Mutating a nanobody against a Peptoniphilaceae cupin domain

The target, a cupin domain from Peptoniphilaceae: MKYSVKDTSAKAHNIYESDNQVVTHLNLKAGESIPSHNSDMSVVVVIYEGEIIFTEENKDYTIKAGDIITLKPNLSHSLKALEDSKLMVIKSDLK

The starting nanobody, numbered sequentially along its chain: QVQLVESGGGLVQPGRSLRLSCAASGYIIILNRAAWYRQAPGKQRELVASIGLLGRTKYADSVKGRFTISRDNGKNTVYLQMNSLKPEDTAVYYCNVSNKTYWGQGTQVTVSS

In silico complex, binder last:
Amino acid sequence: MKYSVKDTSAKAHNIYESDNQVVTHLNLKAGESIPSHNSDMSVVVVIYEGEIIFTEENKDYTIKAGDIITLKPNLSHSLKALEDSKLMVIKSDLK
Amino acid sequence: QVQLVESGGGLVQPGRSLRLSCAASGYIIILNRAAWYRQAPGKQRELVASIGLLGRTKYADSVKGRFTISRDNGKNTVYLQMNSLKPEDTAVYYCNVSNKTYWGQGTQVTVSS
């Protein structure tokens, strides 16, 4: 099945949900951030436009198109957009 | 900045129902687990219910079958439906997101004859 981004004005919206996965689109303007939080699911972040600082616990990663971040469950993380940025956040319950 | 605002508390008779709401701003509730905690006078704050990203719920034994946690991602709001209320449910109820990281100020629920 094909799923597409539909609400480009929303900071966040889910484009896919199943029993064990959620895909969330994030649309961040330059200077916007997602405050520190954690997830009980495995996380993959795929940026396809712009540039962000991704912070995991005590380490920063600057990422842009072509980069991904992976997180094991329960690690605290935050994001800050250095420029207008668009990304997919895939959360999975991997057993 | 993250703000959680609880509403829907009040004074009710035993056996009645209340629905609590927690409206979030500055935080997107679909990004993490949400929960309701409560604290009665002189007691420790205790987990009442939680709801995970996949919609999986967990309840304290004392409220199973009577309380239901839910959320509306479009309204960025978390709910607690409290049915068959008992005097021992009397407490301040707190909304929590991101595993104890962000808290509301609480809403009082009093169940009294």

Every structure and every effect on binding described here came from computation, not from experiment.

Design 1. I30L/R56K moved predicted affinity up. In the binder's CDR1, I30 had packed against target A12 and H13, and L30 kept only A12. In CDR2, R56 had formed a salt bridge with target D93 while lying near the like-charged target K95, whereas K56 made no steady contact. Relief of that repulsion may have helped, but neither mutation was tested alone. This design became the current lead.

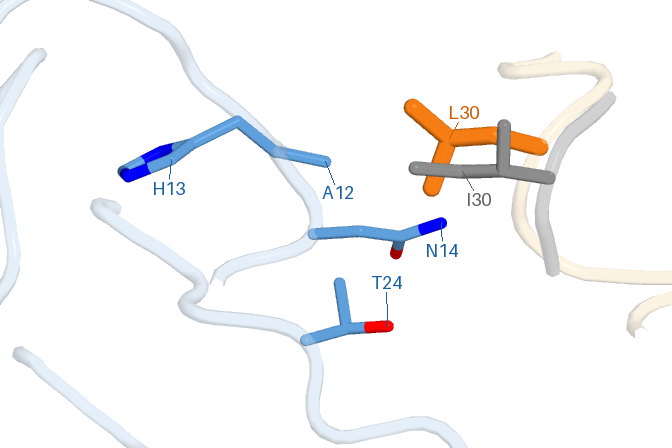
I30L beside target A12, H13, N14 and T24, with the old side chain gray, the new one orange and target residues blue. Dashes in these pictures mark polar contacts in a single prediction; the description keeps to bonds found in a majority of the models.

Design 2. With I28W/Y102T, predicted affinity fell far below that of the current lead. Binder I28 had rested on target K11 and A12, and Y102 in CDR3 had packed against target S36 and hydrogen-bonded to its backbone. The variant could not be placed reliably on the target, so the cause remained unclear.

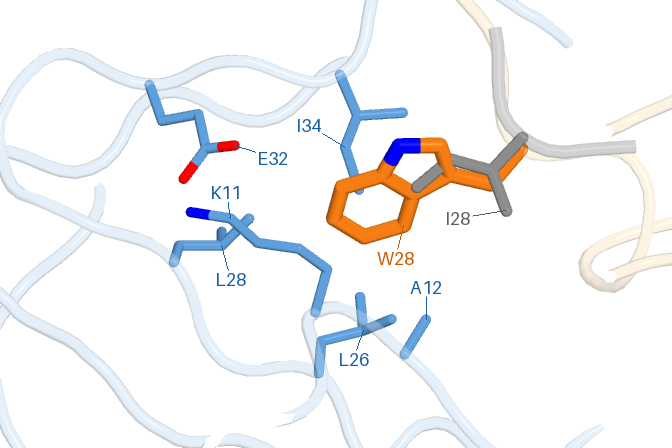
I28W among target K11, A12, L26, L28, E32 and I34.

Design 3. Following L53E/L54T, the binder was predicted to bind more strongly. In CDR2, E53 kept leucine's packing against target M41 and K91 and added a hydrogen bond to target S39, despite the nearby negative charge of target D40. T54 preserved contact with target D19, N20, Q21 and M41. Elsewhere, binder N32 met target H37, and binder T101 hydrogen-bonded to target N38. Polar side chains plausibly suited this largely polar patch, and both mutations were carried forward.

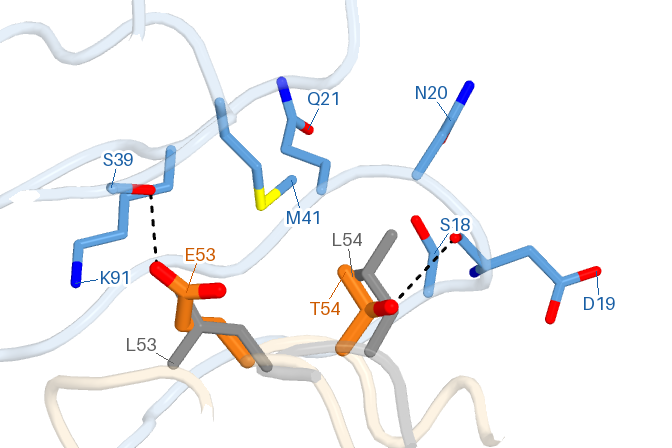
L53E/L54T with target D19, N20, Q21, S39, M41 and K91.

Design 4. I28Y was a probable wash for predicted binding. In the current lead, binder I28 had no stable partner. Tyrosine reached target K11, A12 and I34 and hydrogen-bonded to target E32, while binder L30 gained target T24. These added contacts brought no evident benefit, and I28 was retained.

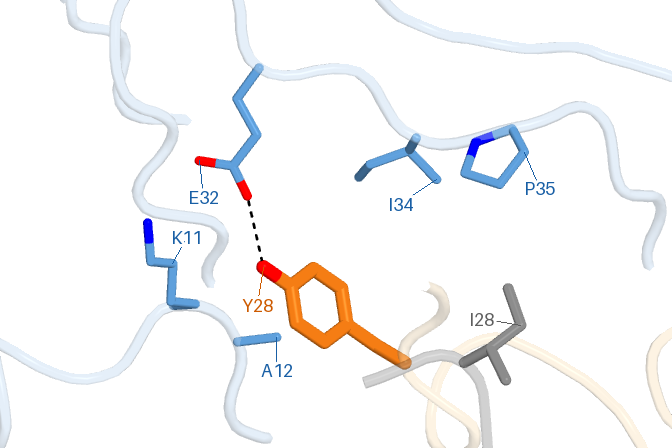
I28Y beside target K11, A12, E32, I34 and P35.

Design 5. T54N/N99T sent predicted affinity sharply down. Binder T54 had sat against target D19, N20, Q21 and M41, while N99 in CDR3 had only grazed target N38 and N74. No dependable model of the new complex emerged. Position 54 had more contact to lose, but the paired mutations left the blame unassigned.

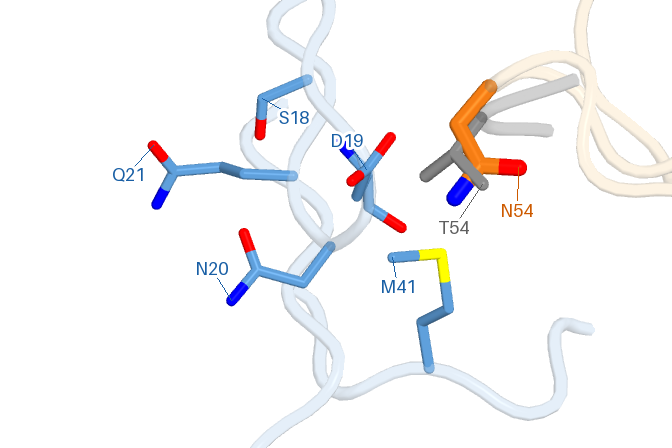
T54N laid onto the earlier design's pose, near target S18, D19, N20, Q21 and M41.

Design 6. Variant I29F/N99S roughly matched the current lead in predicted affinity. Binder position 29 held no lasting contact with either side chain, and S99 merely brushed target N38. Binder Y27 gained contacts with target N27, L28 and E32, while binder T101 lost its hydrogen bond to target N38. Gains and losses may have cancelled, and the mutations were not kept.

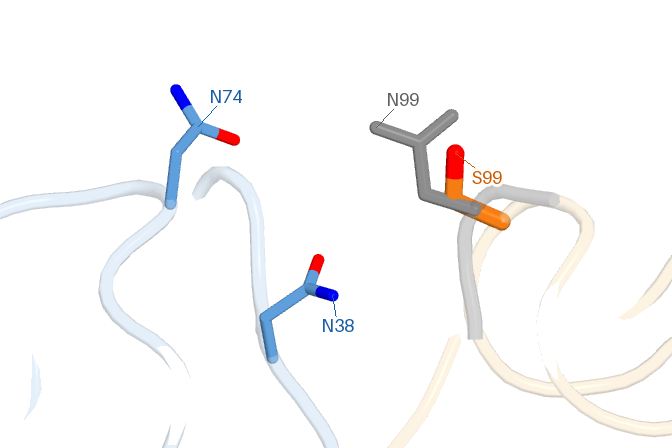
N99S near target N38 and N74.

Design 7. After I28V/T54D, the binder was expected to bind much more weakly. Neither residue at binder position 28 engaged the target steadily. D54 kept target M41 but lost threonine's contacts with target D19, N20 and Q21. Repulsion between the new carboxylate and target D19 was a reasonable explanation, although I28V could have contributed.

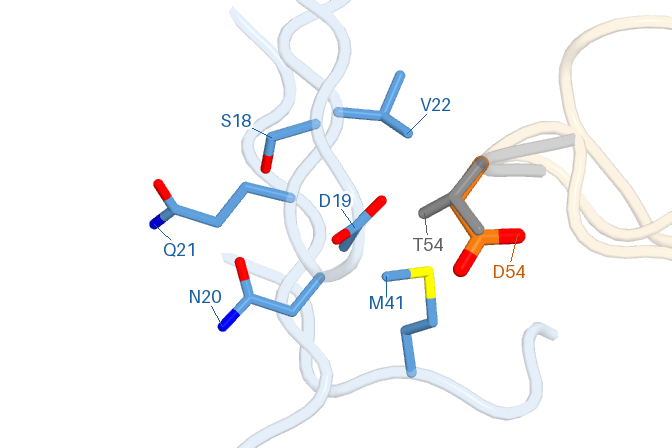
T54D with target S18, D19, N20, Q21, V22 and M41.

Design 8. S98T probably impaired binding, according to the prediction. In CDR3, S98 had hydrogen-bonded to the backbone of target N38, whereas T98 lost that bond and leaned on target H37. Both side chains carry a hydroxyl, so threonine's extra methyl group may have turned it away from its partner.

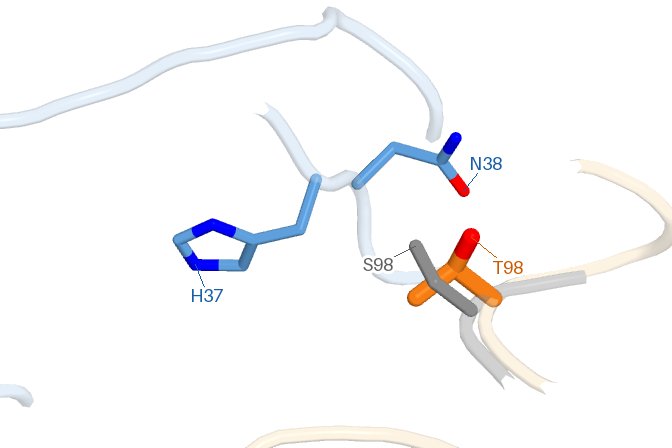
S98T beside target H37 and N38.

Design 9. L30V/T54V pushed predicted affinity far down. Binder L30 had packed against target A12, but the shorter V30 only skimmed target A12, N14 and T24. V54 kept threonine's packing and added target V22, and binder I28 gained target H37. Lost reach at position 30 or the missing hydroxyl at 54 could have outweighed those gains.

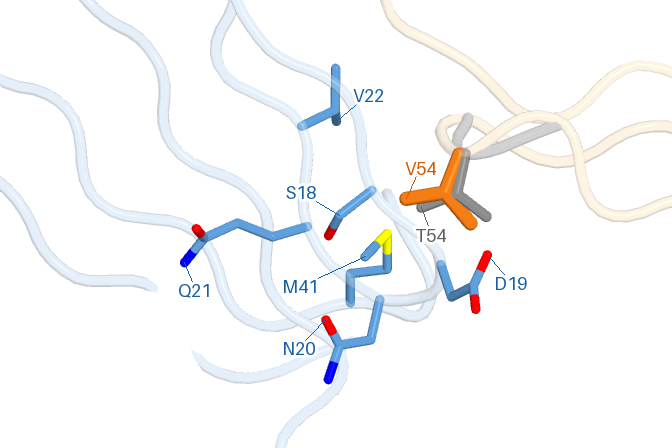
T54V among target S18, D19, N20, Q21, V22 and M41.

Design 10. With N32S, predicted affinity rose far above that of the current lead. In CDR1, N32 had pressed against target H37, whereas S32 lay only lightly against target N38 and K91. Binder L31 now packed against target H37, and binder T54 reached target V22. Because serine itself touched so little, it probably helped by giving its neighbours room to settle. This design became the current lead.

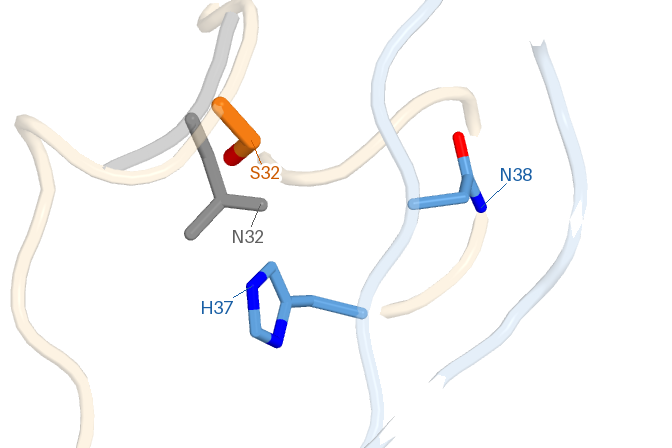
N32S next to target H37 and N38.

Design 11. Following Y27P/T101V, modelled binding was weaker. Binder Y27 had packed against target H37; P27 instead met target K11 and A12, which binder I28 lost. In CDR3, V101 lacked a hydroxyl and gave up threonine's hydrogen bond to target N38. Either loss at this target loop could have accounted for the decline.

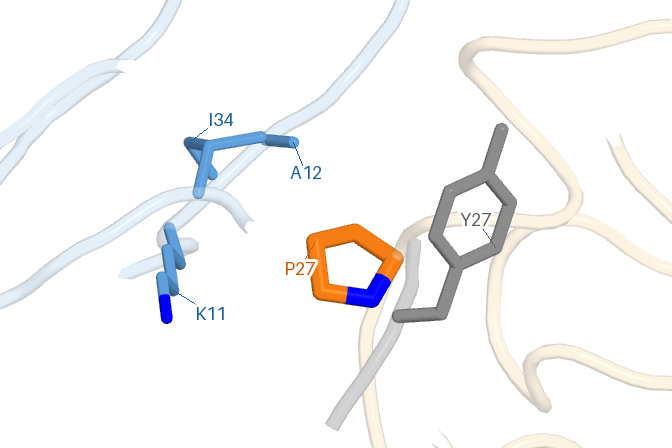
Y27P near target K11, A12 and I34, with the old binder laid onto the new pose.

Design 12. E53P/T54L was predicted to be a severe impairment. Binder P53 still packed against target M41 and K91, but lost glutamate's hydrogen bond to target S39 and the salt bridge it made with target K91 in the current lead. Binder L54 covered much the same patch as threonine without its hydrogen bond to the backbone of target D19. Packing alone apparently did not replace these polar interactions.

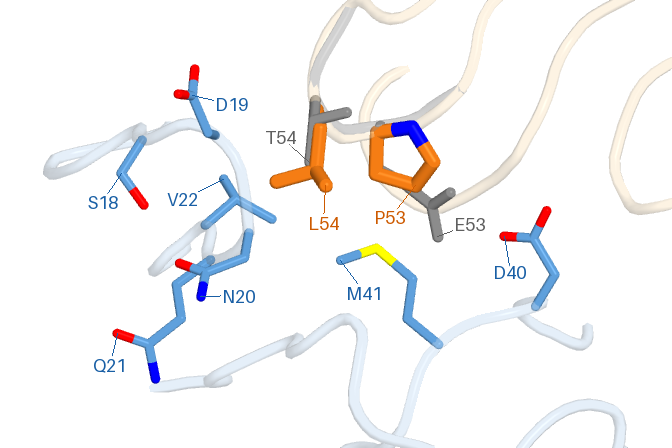
E53P/T54L with target D19, N20, Q21, V22, D40 and M41.

Design 13. Y27H/L30N drove predicted affinity steeply down. Binder position 27 traded target H37 for target K11, and the polar N30 made only glancing contact where leucine had rested on target A12. Binder I28 moved from target K11 and A12 to P35, and binder T54 lost target V22. CDR1 seemed to have shifted into a poorer fit, though either mutation could have caused this.

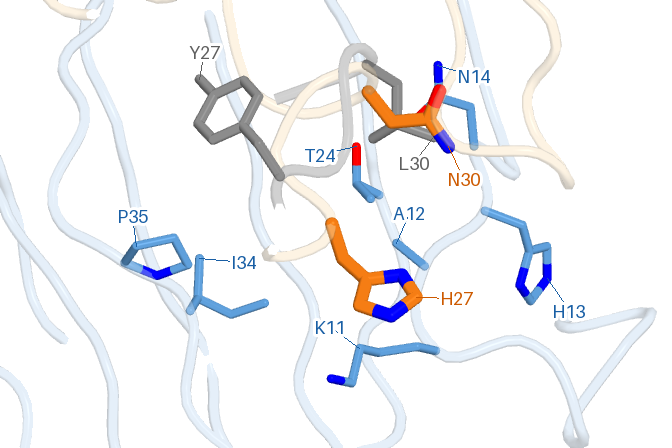
Y27H/L30N among target K11, A12, H13, N14, T24, I34 and P35.

Design 14. Variant S32P/S98G had far lower predicted affinity than the current lead. Binder S32 had scarcely met the target, but S98 had packed against target H37 and hydrogen-bonded with both the backbone and side chain of target N38. The variant's placement was too uncertain to interpret. Glycine removed a bonding hydroxyl and proline may have distorted CDR1, but their effects were not separated.

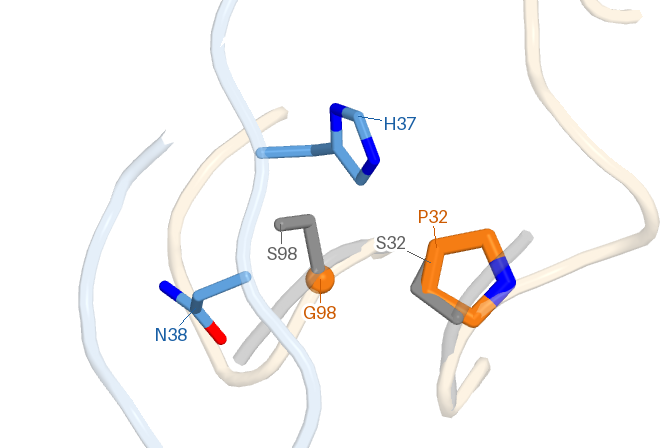
S32P/S98G beside target H37 and N38.

Design 15. After S32L, the binder was predicted to hold the target far more weakly. L32 packed against target H37, and binder L31 lost that contact. The salt bridge from binder R33 to target D40 also disappeared, as did contact between binder T54 and target V22. This mirrored design 10: both asparagine and leucine appeared to crowd a site that suited the smaller serine.

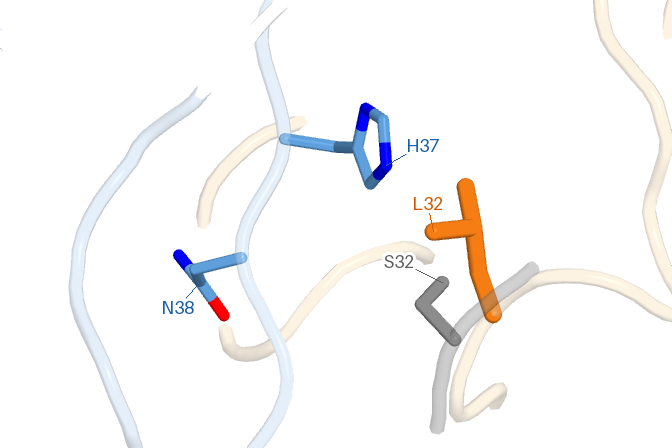
S32L next to target H37 and N38.

Design 16. T54L/K56R came out about even in predicted binding. Binder L54 lost threonine's hydrogen bond to the backbone of target D19 but packed against target N20, Q21, V22 and M41. Binder K56 by now also hydrogen-bonded to that backbone; R56 kept this bond and exchanged packing against target D19 for a salt bridge with target D93. The mutations may have offset each other, and neither was kept. Leucine's tolerance here pointed tentatively to E53P as the main problem in design 12.

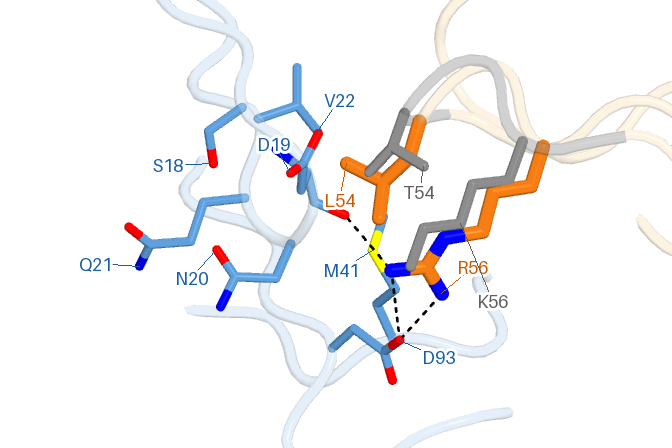
T54L/K56R with target D19, N20, Q21, V22, M41 and D93.

Design 17. L31R/Y102R brought predicted affinity down heavily. Binder L31 had packed against target I34 and H37, with its backbone hydrogen-bonded to target K91, while binder Y102 had held target S36. No trustworthy binding geometry was found for the variant. Charged arginines probably fitted these packing roles poorly, particularly near the positive target K91.

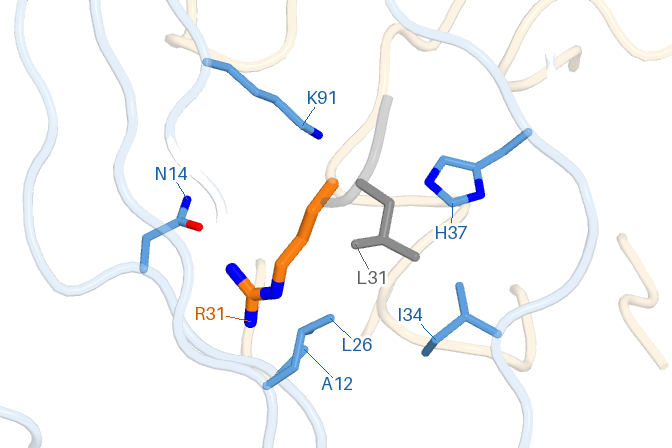
L31R laid onto the earlier design's pose, among target A12, N14, L26, I34, H37 and K91.

Design 18. With G26L, predicted affinity dropped far below that of the current lead. In CDR1, G26 had hardly reached target P35, and leucine packed against it. However, binder Y27 moved from target H37 to K11, and binder I28 moved from target K11 and A12 to P35. Added bulk, or the loss of glycine's backbone freedom, probably displaced the loop.

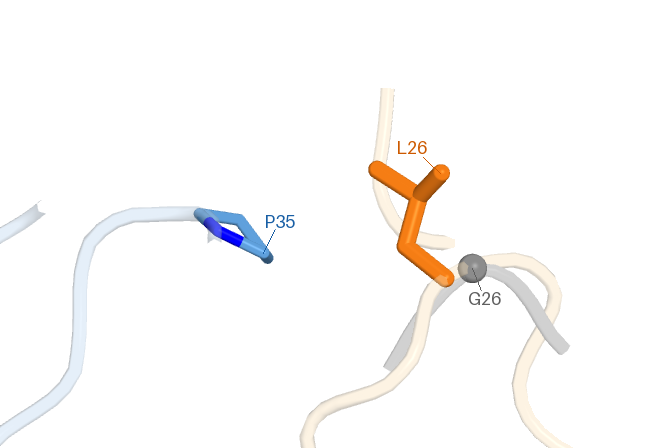
G26L beside target P35.

The best design overall was design 10, which carried I30L/N32S/L53E/L54T/R56K and was predicted to bind far more strongly than the starting nanobody.

Its sequence: QVQLVESGGGLVQPGRSLRLSCAASGYIILLSRAAWYRQAPGKQRELVASIGETGKTKYADSVKGRFTISRDNGKNTVYLQMNSLKPEDTAVYYCNVSNKTYWGQGTQVTVSS

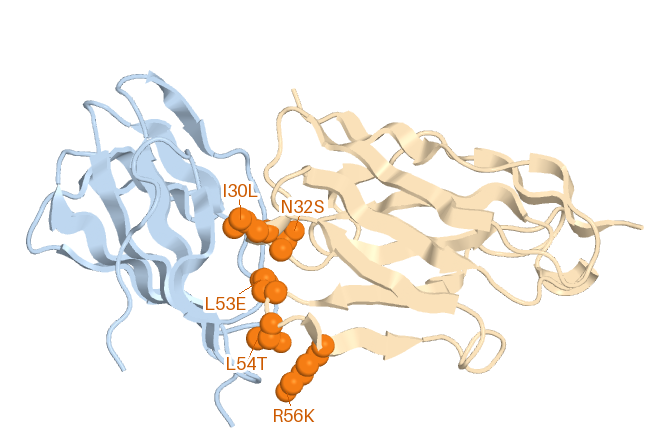
The whole final complex, with the target pale blue, the binder pale orange and side chains that differ from the start as orange spheres.

The predictions favored a binder that gripped the target's P35 to M41 loop with all three CDRs. In CDR1, this meant aromatic Y27 against target H37, hydrophobic L31 against target I34 and H37, and aliphatic I28 and L30 around target A12. Single mutations gave the clearest evidence, and they favored small residues: glycine at binder position 26 and serine at 32 and 98.

Elsewhere, the favored contacts were largely polar. Binder S98, N99 and T101 hydrogen-bonded to target N38, binder Y102 held target S36, and binder R33 paired with target D40. In CDR2, acidic E53 engaged target S39 and K91, while T54 and K56 bonded to the backbone of target D19, although leucine and arginine together served about as well at those two positions.

The predictions argued against extra bulk at binder positions 26, 32 and 98. Less certainly, because the mutations came in pairs, they also disfavored proline at 27, 32 or 53, shorter or polar residues at 30, aspartate, asparagine or valine at 54, and replacement of L31 or Y102. A side chain that left its neighbours room to reach the target generally fared better than one that gained a contact at their expense.